# A minibinder for a sheet face of an Aeropyrum thioesterase-like protein

This site asks a binder to cover exposed hydrophobic side chains on a β-sheet while accommodating the acidic and basic residues around them. Burying the former is generally favorable, but stripping water from the latter costs energy unless they find new partners. The target was a fluoroacetyl-CoA-specific thioesterase-like domain-containing protein from Aeropyrum. Nothing was measured at the bench: every structure and outcome here came from a predictive model.

Target sequence: MPPDLEGLEGFTCSKEWIAEEGHAALHLKHMGLQVLATPYMLLYGEVTARECLDQHLPAGMASVGVEALVRHLAPIPVGSRVMIEARIISVDGKGVSIVIRVKRHDGTLAGEIYHVRRIVRLEELKKRIKQPHS

Starting 91-residue minibinder: DVEEQLKKAVEIKLYQEGNVVVVNVKLKDKKGRKFLLRIVIFLIGDNATAYIMLYRHIDGINYPLSGVQKFITREEAEEFIKKVEEEIAKR

The predicted pose of the binder on its target:
């Protein structure tokens, strides 16, 4: 019996991250600038959102990311603290929409992400990966 | 036209978190086929970016059909949001 996912609308999680040196923007690193690259800001956001959602899923189920709209609004220095807040805003069948906000330690809003995840059964996902496509 | 689709909608929901506004408009055509029109608005200073995405909805899954991005003023975005809220209130 699937869980009651509609009851999750409004549920909010937060997680603090440290912007890692290995996640710096490559093209700026050669100029001596150490700031978090957009793809890694998205990674931190997606992980936060996935953990927030998947903690409510039964064994054998998980979510996979299917959409992300990313606004990188301010630079995030490497080594700095970043607070990421994920709010589940709507559930529509197997689709779950999440708004992710990325804040620097100083309170600056550095990112906003609209993210959609799809709930999947792990056994079904394994079958899709193994099946050749014609 | 989005405003026309709002009037015909089966269901309209609006969510806002900070400067991100999401409008989900559930639609059904004359043959009973289900669609989702999703509008995501990022409010940025005096401006806004709107993403308008259409999906075919089958068995709990939204399959993308089309999408456009529009750059608009914040005032235009807030006026649209007001129209959405007015339509929701009628229901």
């Amino acid at each position: 019996m699937p869980p009651d996912l509609e009851g999750l609308e409004g549920f909010t999680c937060s997680k603090e991250w440290i912007a890692e040196e290995g996640h710096a923007a490559l093209h700026l690193k050669h100029m001596g600038l150490q700031v978090l690259a957009t793809p890694y800001m998205l990674l931190y956001g997606e992980v936060t959102a996935r953990e927030c959602l998947d903690q409510h899923l039964p064994a054998g189920m998980a979510s996979v990311g299917v959409e992300a709209l990313v606004r990188h609004l301010a630079p995030i220095p490497v080594g700095s603290r970043v607070m990421i807040e994920a709010r589940i805003i709507s559930v529509d069948g197997k689709g779950v929409s999440i708004v992710i906000r990325v804040k620097r330690h100083d309170g600056t809003l550095a990112g906003e992400i609209y993210h959609v995840r799809r709930i999947v059964r792990l056994e079904e996902l394994k079958k899709r990966i193994k099946q050749p496509h014609s | 036209d989005v405003e026309e689709q709002l009037k015909k909608a089966v269901e309209i929901k609006l969510y806002q978190e900070g400067n991100v506004v999401v409008v989900n408009v559930k639609l059904k055509d004359k043959k009973g086929r289900k669609f989702l029109l999703r509008i995501v608005i990022f409010l940025i200073g005096d401006n806004a970016t709107a993403y308008i995405m259409l999906y075919r909805h089958i068995d709990g899954i939204n399959y993308p059909l089309s999408g456009v991005q529009k750059f608009i003023t914040r005032e235009e975005a807030e006026e649209f949001i007001k129209k959405v809220e007015e339509e929701i209130a009628k229901r």

Initially, binder V22, V40 and F42 covered target I89, Y114 and L69, while binder E17, R38 and K26 paired with target R87, E67 and D92, respectively. Each candidate was made by changing binder residues in the template, the best design up to that point.

## 1. R38->T and F42->W

R38->T with F42->W left predicted binding about the same, and the template was kept. On binder strand 3, threonine gave up the arginine's salt bridge to target E67 and hydrogen bond to target Y114. Tryptophan covered target L69, R71 and E112, as phenylalanine had. New contacts, including a salt bridge from binder K13 to target E9, may have offset the losses.

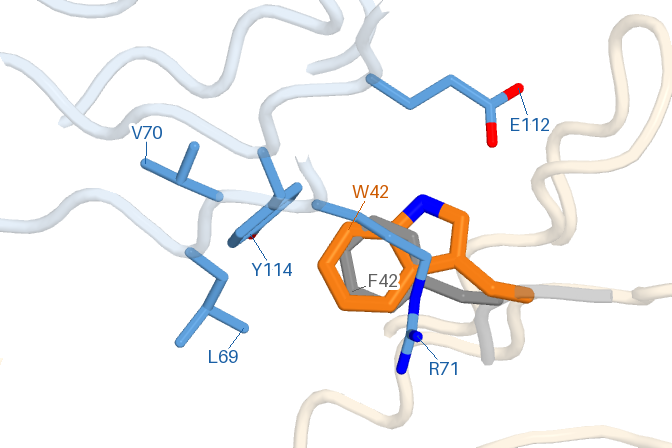
F42->W beside target L69, R71 and E112, with the old side chain gray, the new one orange and target residues blue. Here and below, any dashes link polar atoms that lie close in one sampled model; some don't hold up in repeat predictions, and the text doesn't count them.

## 2. R38->T and V40->I

R38->T with V40->I was expected to hurt binding. Both strand 3 residues had rested against target Y114, and the valine also met target L69. The model could not place this candidate reliably, so its contacts offered no explanation.

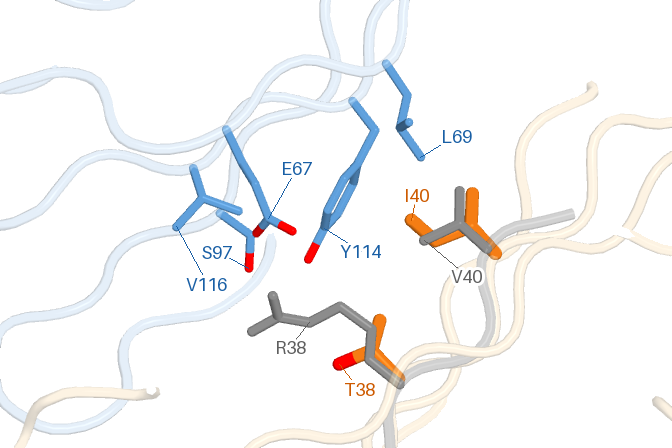
R38->T and V40->I with target E67, L69 and Y114.

## 3. N19->E and F42->Y

With N19->E and F42->Y, predicted affinity was lower. Binder loop residue N19 had grazed target E112, and binder F42 had covered target L69, R71 and E112. No dependable pose emerged. An added carboxylate near target E112 may have been unfavorable, but the tyrosine hydroxyl could also have been responsible.

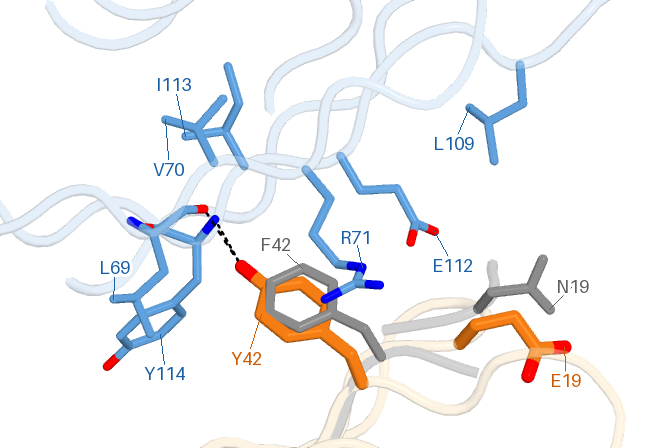
F42->Y and N19->E near target L69, R71 and E112.

## 4. E17->Y and Y51->H

E17->Y and Y51->H made predicted binding much stronger, and this candidate became the template. On strand 1, binder E17 had formed a salt bridge with target R87 but sat near the like charge of target E85. Tyrosine hydrogen-bonded to that glutamate and lay against target R87, V99 and R101. On strand 4, histidine kept the contact with target L69 and added a hydrogen bond to target R71. Replacing repulsion with a hydrogen bond plausibly helped, though neither change was tested alone.

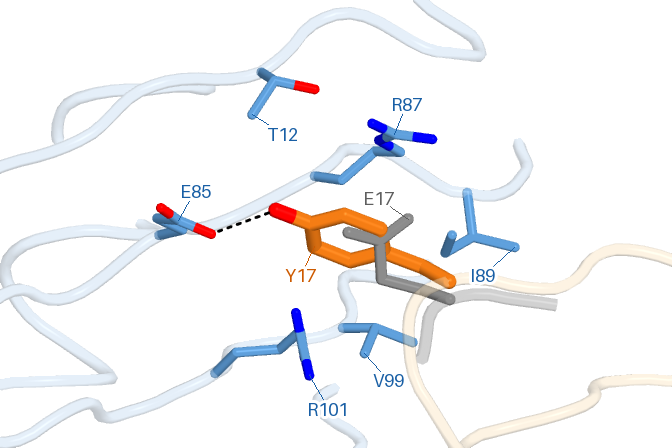
E17->Y among target E85, R87, V99 and R101.

## 5. Y15->W, V40->R and I61->T

Y15->W, V40->R and I61->T left the candidate far less likely to bind, by the model. Binder Y15 had covered target I89 and S90, binder V40 target L69 and Y114, and binder I61 target K94. The new arrangement was uncertain. A long, charged arginine in the valine's hydrophobic spot was one possible cause.

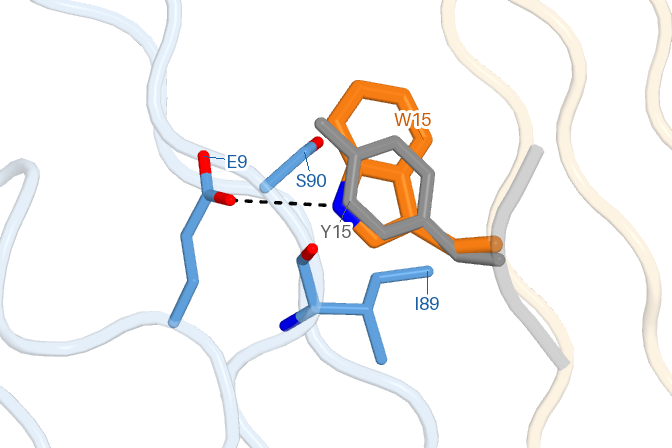
Y15->W beside target E9, I89 and S90.

## 6. Y15->H and N62->R

Predicted affinity fell sharply with Y15->H and N62->R. On strand 1, histidine retained the contacts with target I89 and S90 and added a hydrogen bond to the former's backbone. On strand 5, arginine replaced a hydrogen bond to target D92 with a salt bridge. Binder I44 lost contact with target R71, but these differences did not readily explain so large a drop.

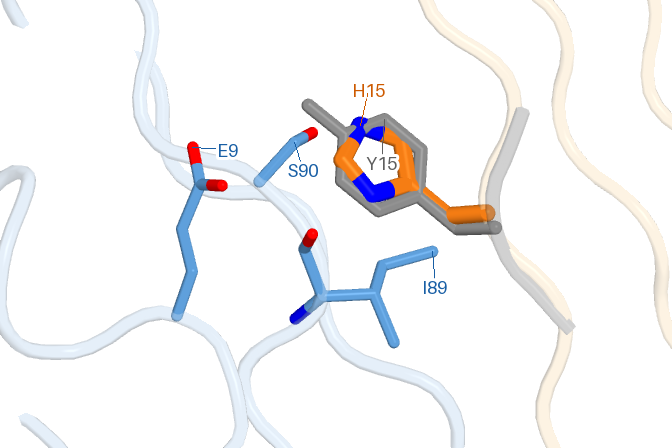
Y15->H with target E9, I89 and S90.

## 7. Y17->F, N19->G and T49->I

Y17->F, N19->G and T49->I left predicted affinity essentially unchanged and were not carried forward. Phenylalanine lost the hydrogen bond to target E85 but still lay against target R87, V99 and R101. Glycine preserved a backbone hydrogen bond with target E112. On strand 4, isoleucine touched target R71 without threonine's hydrogen bond. This suggested that the ring at binder position 17 mattered more than its hydroxyl, although the changes could have offset one another.

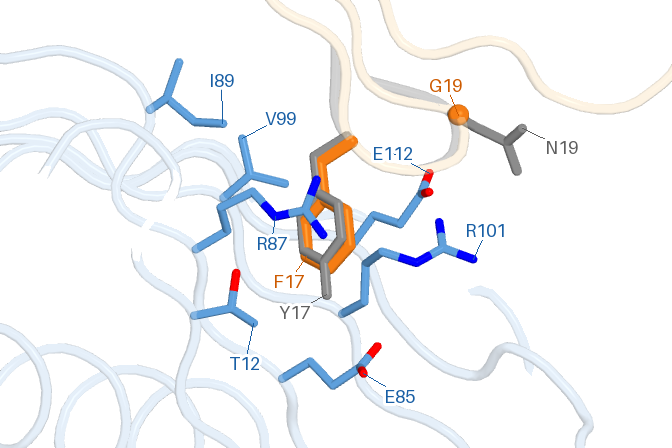
Y17->F and N19->G near target E85, R87, R101 and E112.

## 8. K26->Y and I44->E

K26->Y with I44->E was expected to help binding, and both entered the template. On strand 2, tyrosine only brushed target D92, as lysine had in the preceding template. On strand 3, isoleucine had leaned on target R71, whereas glutamate merely grazed target L73. Binder R38 also lost its salt bridge to target E67. These contacts did not explain the gain, though an acid near target R71 may have improved the charge match.

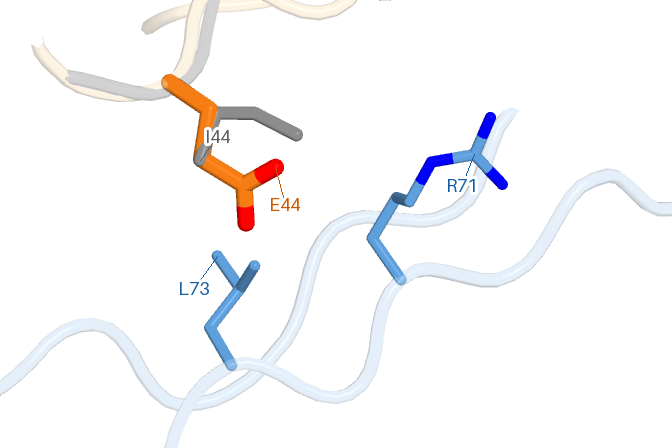
I44->E beside target R71 and L73.

## 9. Y17->W, G18->W and V20->K

Predicted binding was far weaker after Y17->W, G18->W and V20->K. Binder Y17 and V20 had both contacted target V99, with the loop glycine between them skirting target R101 and E112. The model found no trustworthy placement. Bulky rings may have crowded this turn, or lysine may have suited the valine's nonpolar contact poorly.

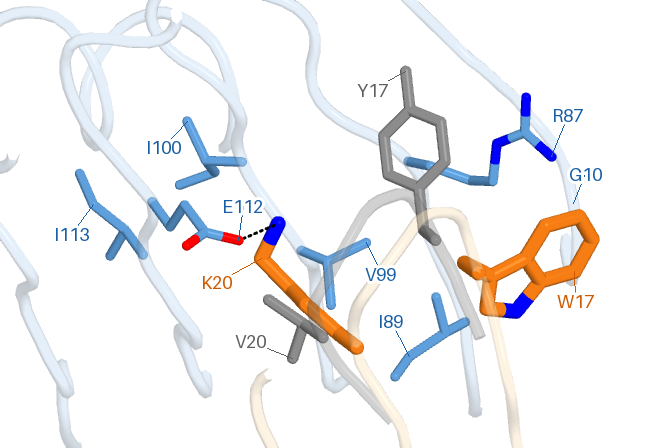
Y17->W and V20->K with target R87, V99 and E112.

## 10. N19->Y and N62->Y

N19->Y with N62->Y was expected to hurt binding badly. Binder N19 had made a backbone hydrogen bond with target E112, and binder N62 had hydrogen-bonded to target D92. Large rings may have fitted these polar sites poorly, but the pose was too uncertain to tell.

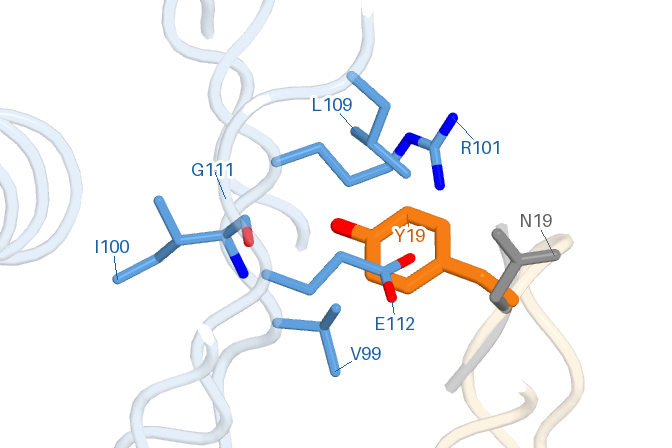
N19->Y, laid onto the earlier design's pose, near target R101, L109 and E112.

## 11. G18->N and M53->G

G18->N and M53->G lowered predicted affinity. In the loop, asparagine made fuller contact with target R101, but neighboring binder N19 lost its backbone hydrogen bond with target E112. On strand 4, glycine gave up methionine's faint contact with target E67. Although binder R38 regained its salt bridge to that glutamate, a shifted turn or a strand loosened by glycine may have cost more.

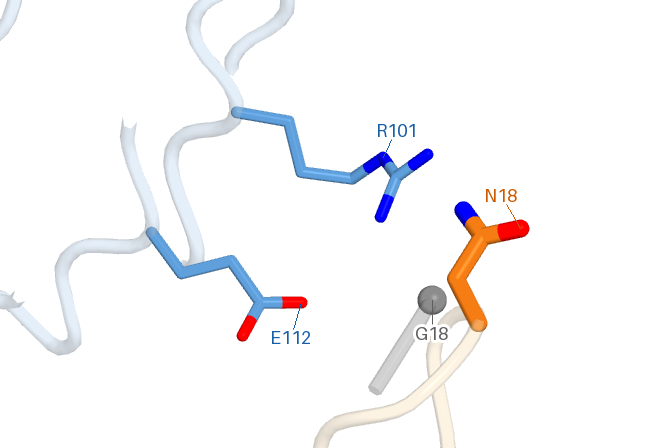
G18->N beside target R101 and E112.

## 12. T49->I, H51->Y and H57->R

With T49->I, H51->Y and H57->R, predicted affinity was higher, and the template took all three. Along strand 4, isoleucine met target R71 more fully than threonine had. The restored tyrosine stayed against target L69 but lost histidine's hydrogen bond to target R71. Arginine turned a marginal contact with target D92 into a salt bridge. That pairing was a plausible contributor, though the credit could not be divided.

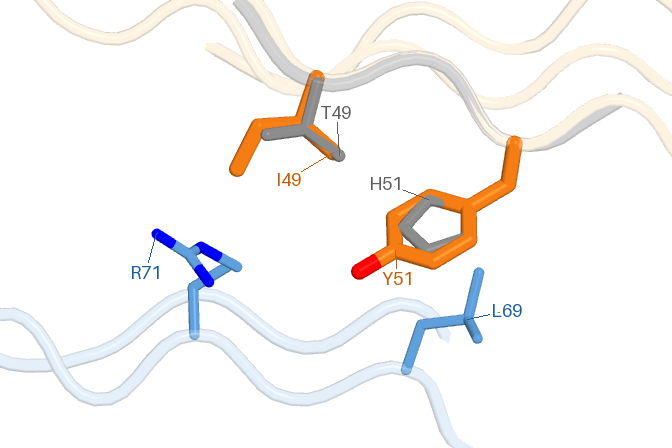
H51->Y and T49->I with target L69 and R71.

## 13. Q16->Y and R38->F

By the model, Q16->Y and R38->F made binding much less likely. Binder Q16, on strand 1, had made no lasting target contact, while binder R38 had lain against target Y114 and hydrogen-bonded to it. No reliable complex was predicted. Phenylalanine could not supply that bond, but candidate 1 had lost it without a net penalty, so the ring's shape or the accompanying change may have mattered.

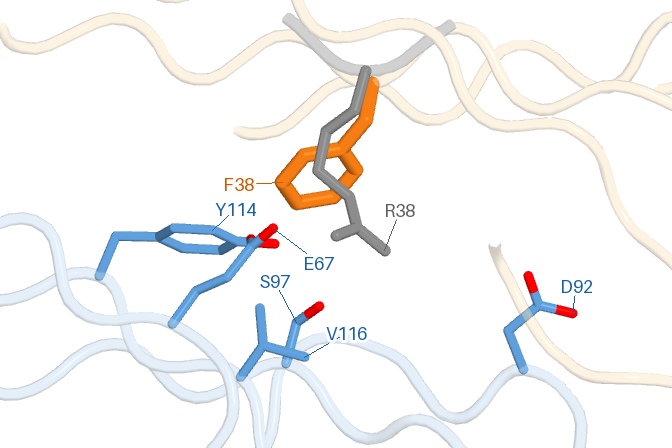
R38->F near target E67, Y114 and V116.

## 14. V40->A and N62->G

V40->A and N62->G greatly weakened predicted binding. Alanine scarcely reached target L69 and lost valine's contact with target Y114. Glycine gave up the hydrogen bond to target D92, and the backbone pairing of binder G60 with target K94 disappeared. New contacts, including a salt bridge from binder D59 to target K94, apparently could not make up for thinner hydrophobic coverage and lost hydrogen bonds.

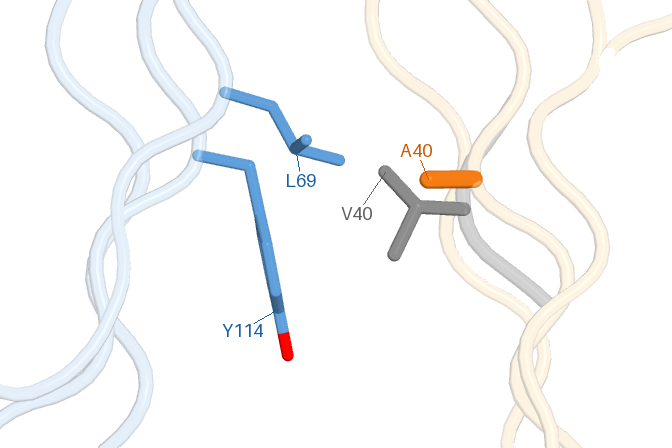
V40->A beside target L69 and Y114.

## 15. Y17->Q and N62->Q

Predicted affinity was much lower with Y17->Q and N62->Q. Binder Q17 hydrogen-bonded to target E85 and R87 but lost the ring's contact with target R101. Binder Q62 still bonded to target D92 and also reached its backbone, while neighboring binder I61 came away from target K94. The extra hydrogen bonds may have been a poor exchange for close surface contact.

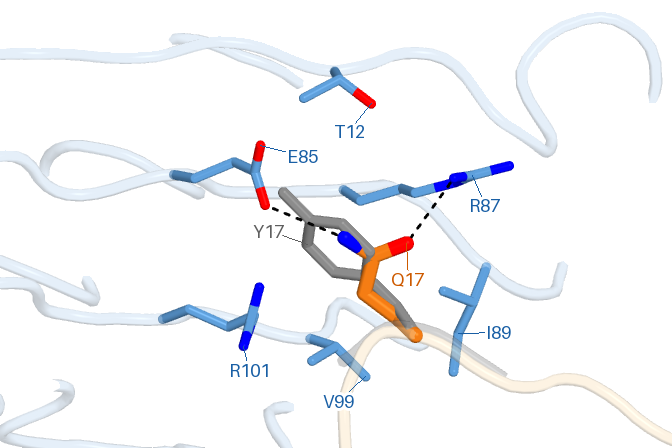
Y17->Q among target E85, R87, V99 and R101.

## 16. G18->S, N19->D and E44->P

G18->S, N19->D and E44->P were expected to hurt binding severely. Serine made no sustained target contact. Aspartate left target E112 for salt bridges with target R87 and R101, and binder Y17 shifted away from target E85, V99 and R101. Proline removed the salt bridge that binder E44 made with target R71 in this template. The displaced tyrosine, the lost charge pair and proline's poor fit in a strand could each have contributed.

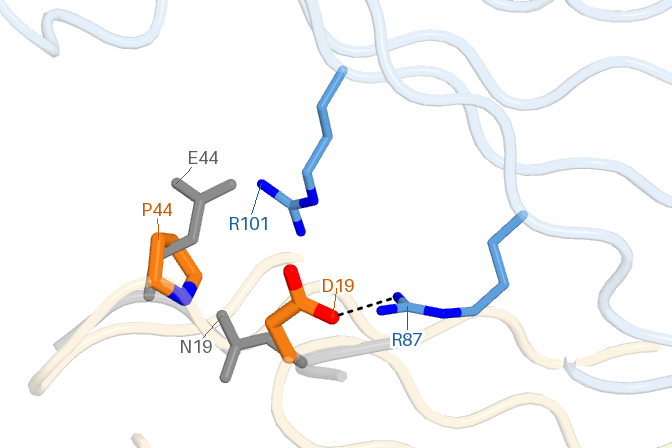
N19->D and E44->P with target R87 and R101, the old binder laid onto the new pose.

## The resulting design

Candidate 12 was the best overall, with a confidently modelled interface and much stronger predicted binding than the start. It carried E17->Y, K26->Y, I44->E, T49->I and H57->R, with position 51 back to tyrosine.

Final sequence: DVEEQLKKAVEIKLYQYGNVVVVNVYLKDKKGRKFLLRIVIFLEGDNAIAYIMLYRRIDGINYPLSGVQKFITREEAEEFIKKVEEEIAKR

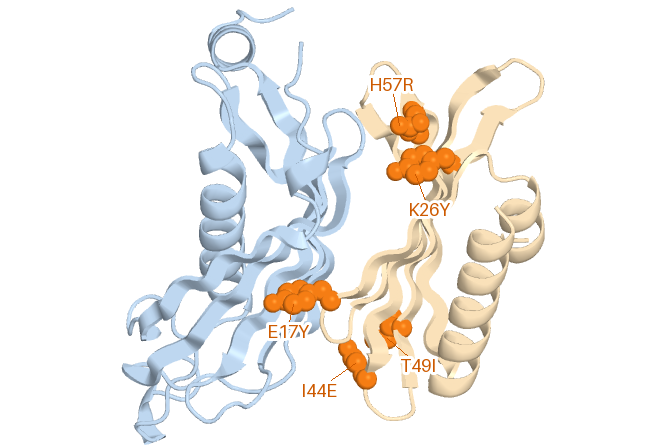
The final complex, with the target pale blue, the binder pale orange and side chains that differ from the start as orange spheres.

## What the predictions favored

Because changes always came in groups, preferences at single positions remained inferences. The predictions favored a hydrophobic center, with binder V20, V22 and V40 and the rings of binder F42 and Y51 covering target V99, Y114 and L69. Alongside it, they favored binder Y15 over target I89 and a tyrosine or phenylalanine at binder position 17 against target R87, V99 and R101.

Around the rim, the favored design supplied complementary partners. Target R71 had an acid and a nonpolar neighbor in binder E44 and I49, and target D92 had a base and a short amide in binder R57 and N62. Binder R38 and Y55 hydrogen-bonded to target Y114 and E67, respectively, while backbone hydrogen bonds joined binder N19 to target E112 and binder G60 to target K94.

Predicted binding fell in every candidate that replaced binder Y15, G18, V40 or N62, or put an acid or a large ring at binder position 19. Added salt bridges and hydrogen bonds were no guarantee of improvement. The predictions favored matching the rim's charges while preserving the hydrophobic center and the binder's loop contacts.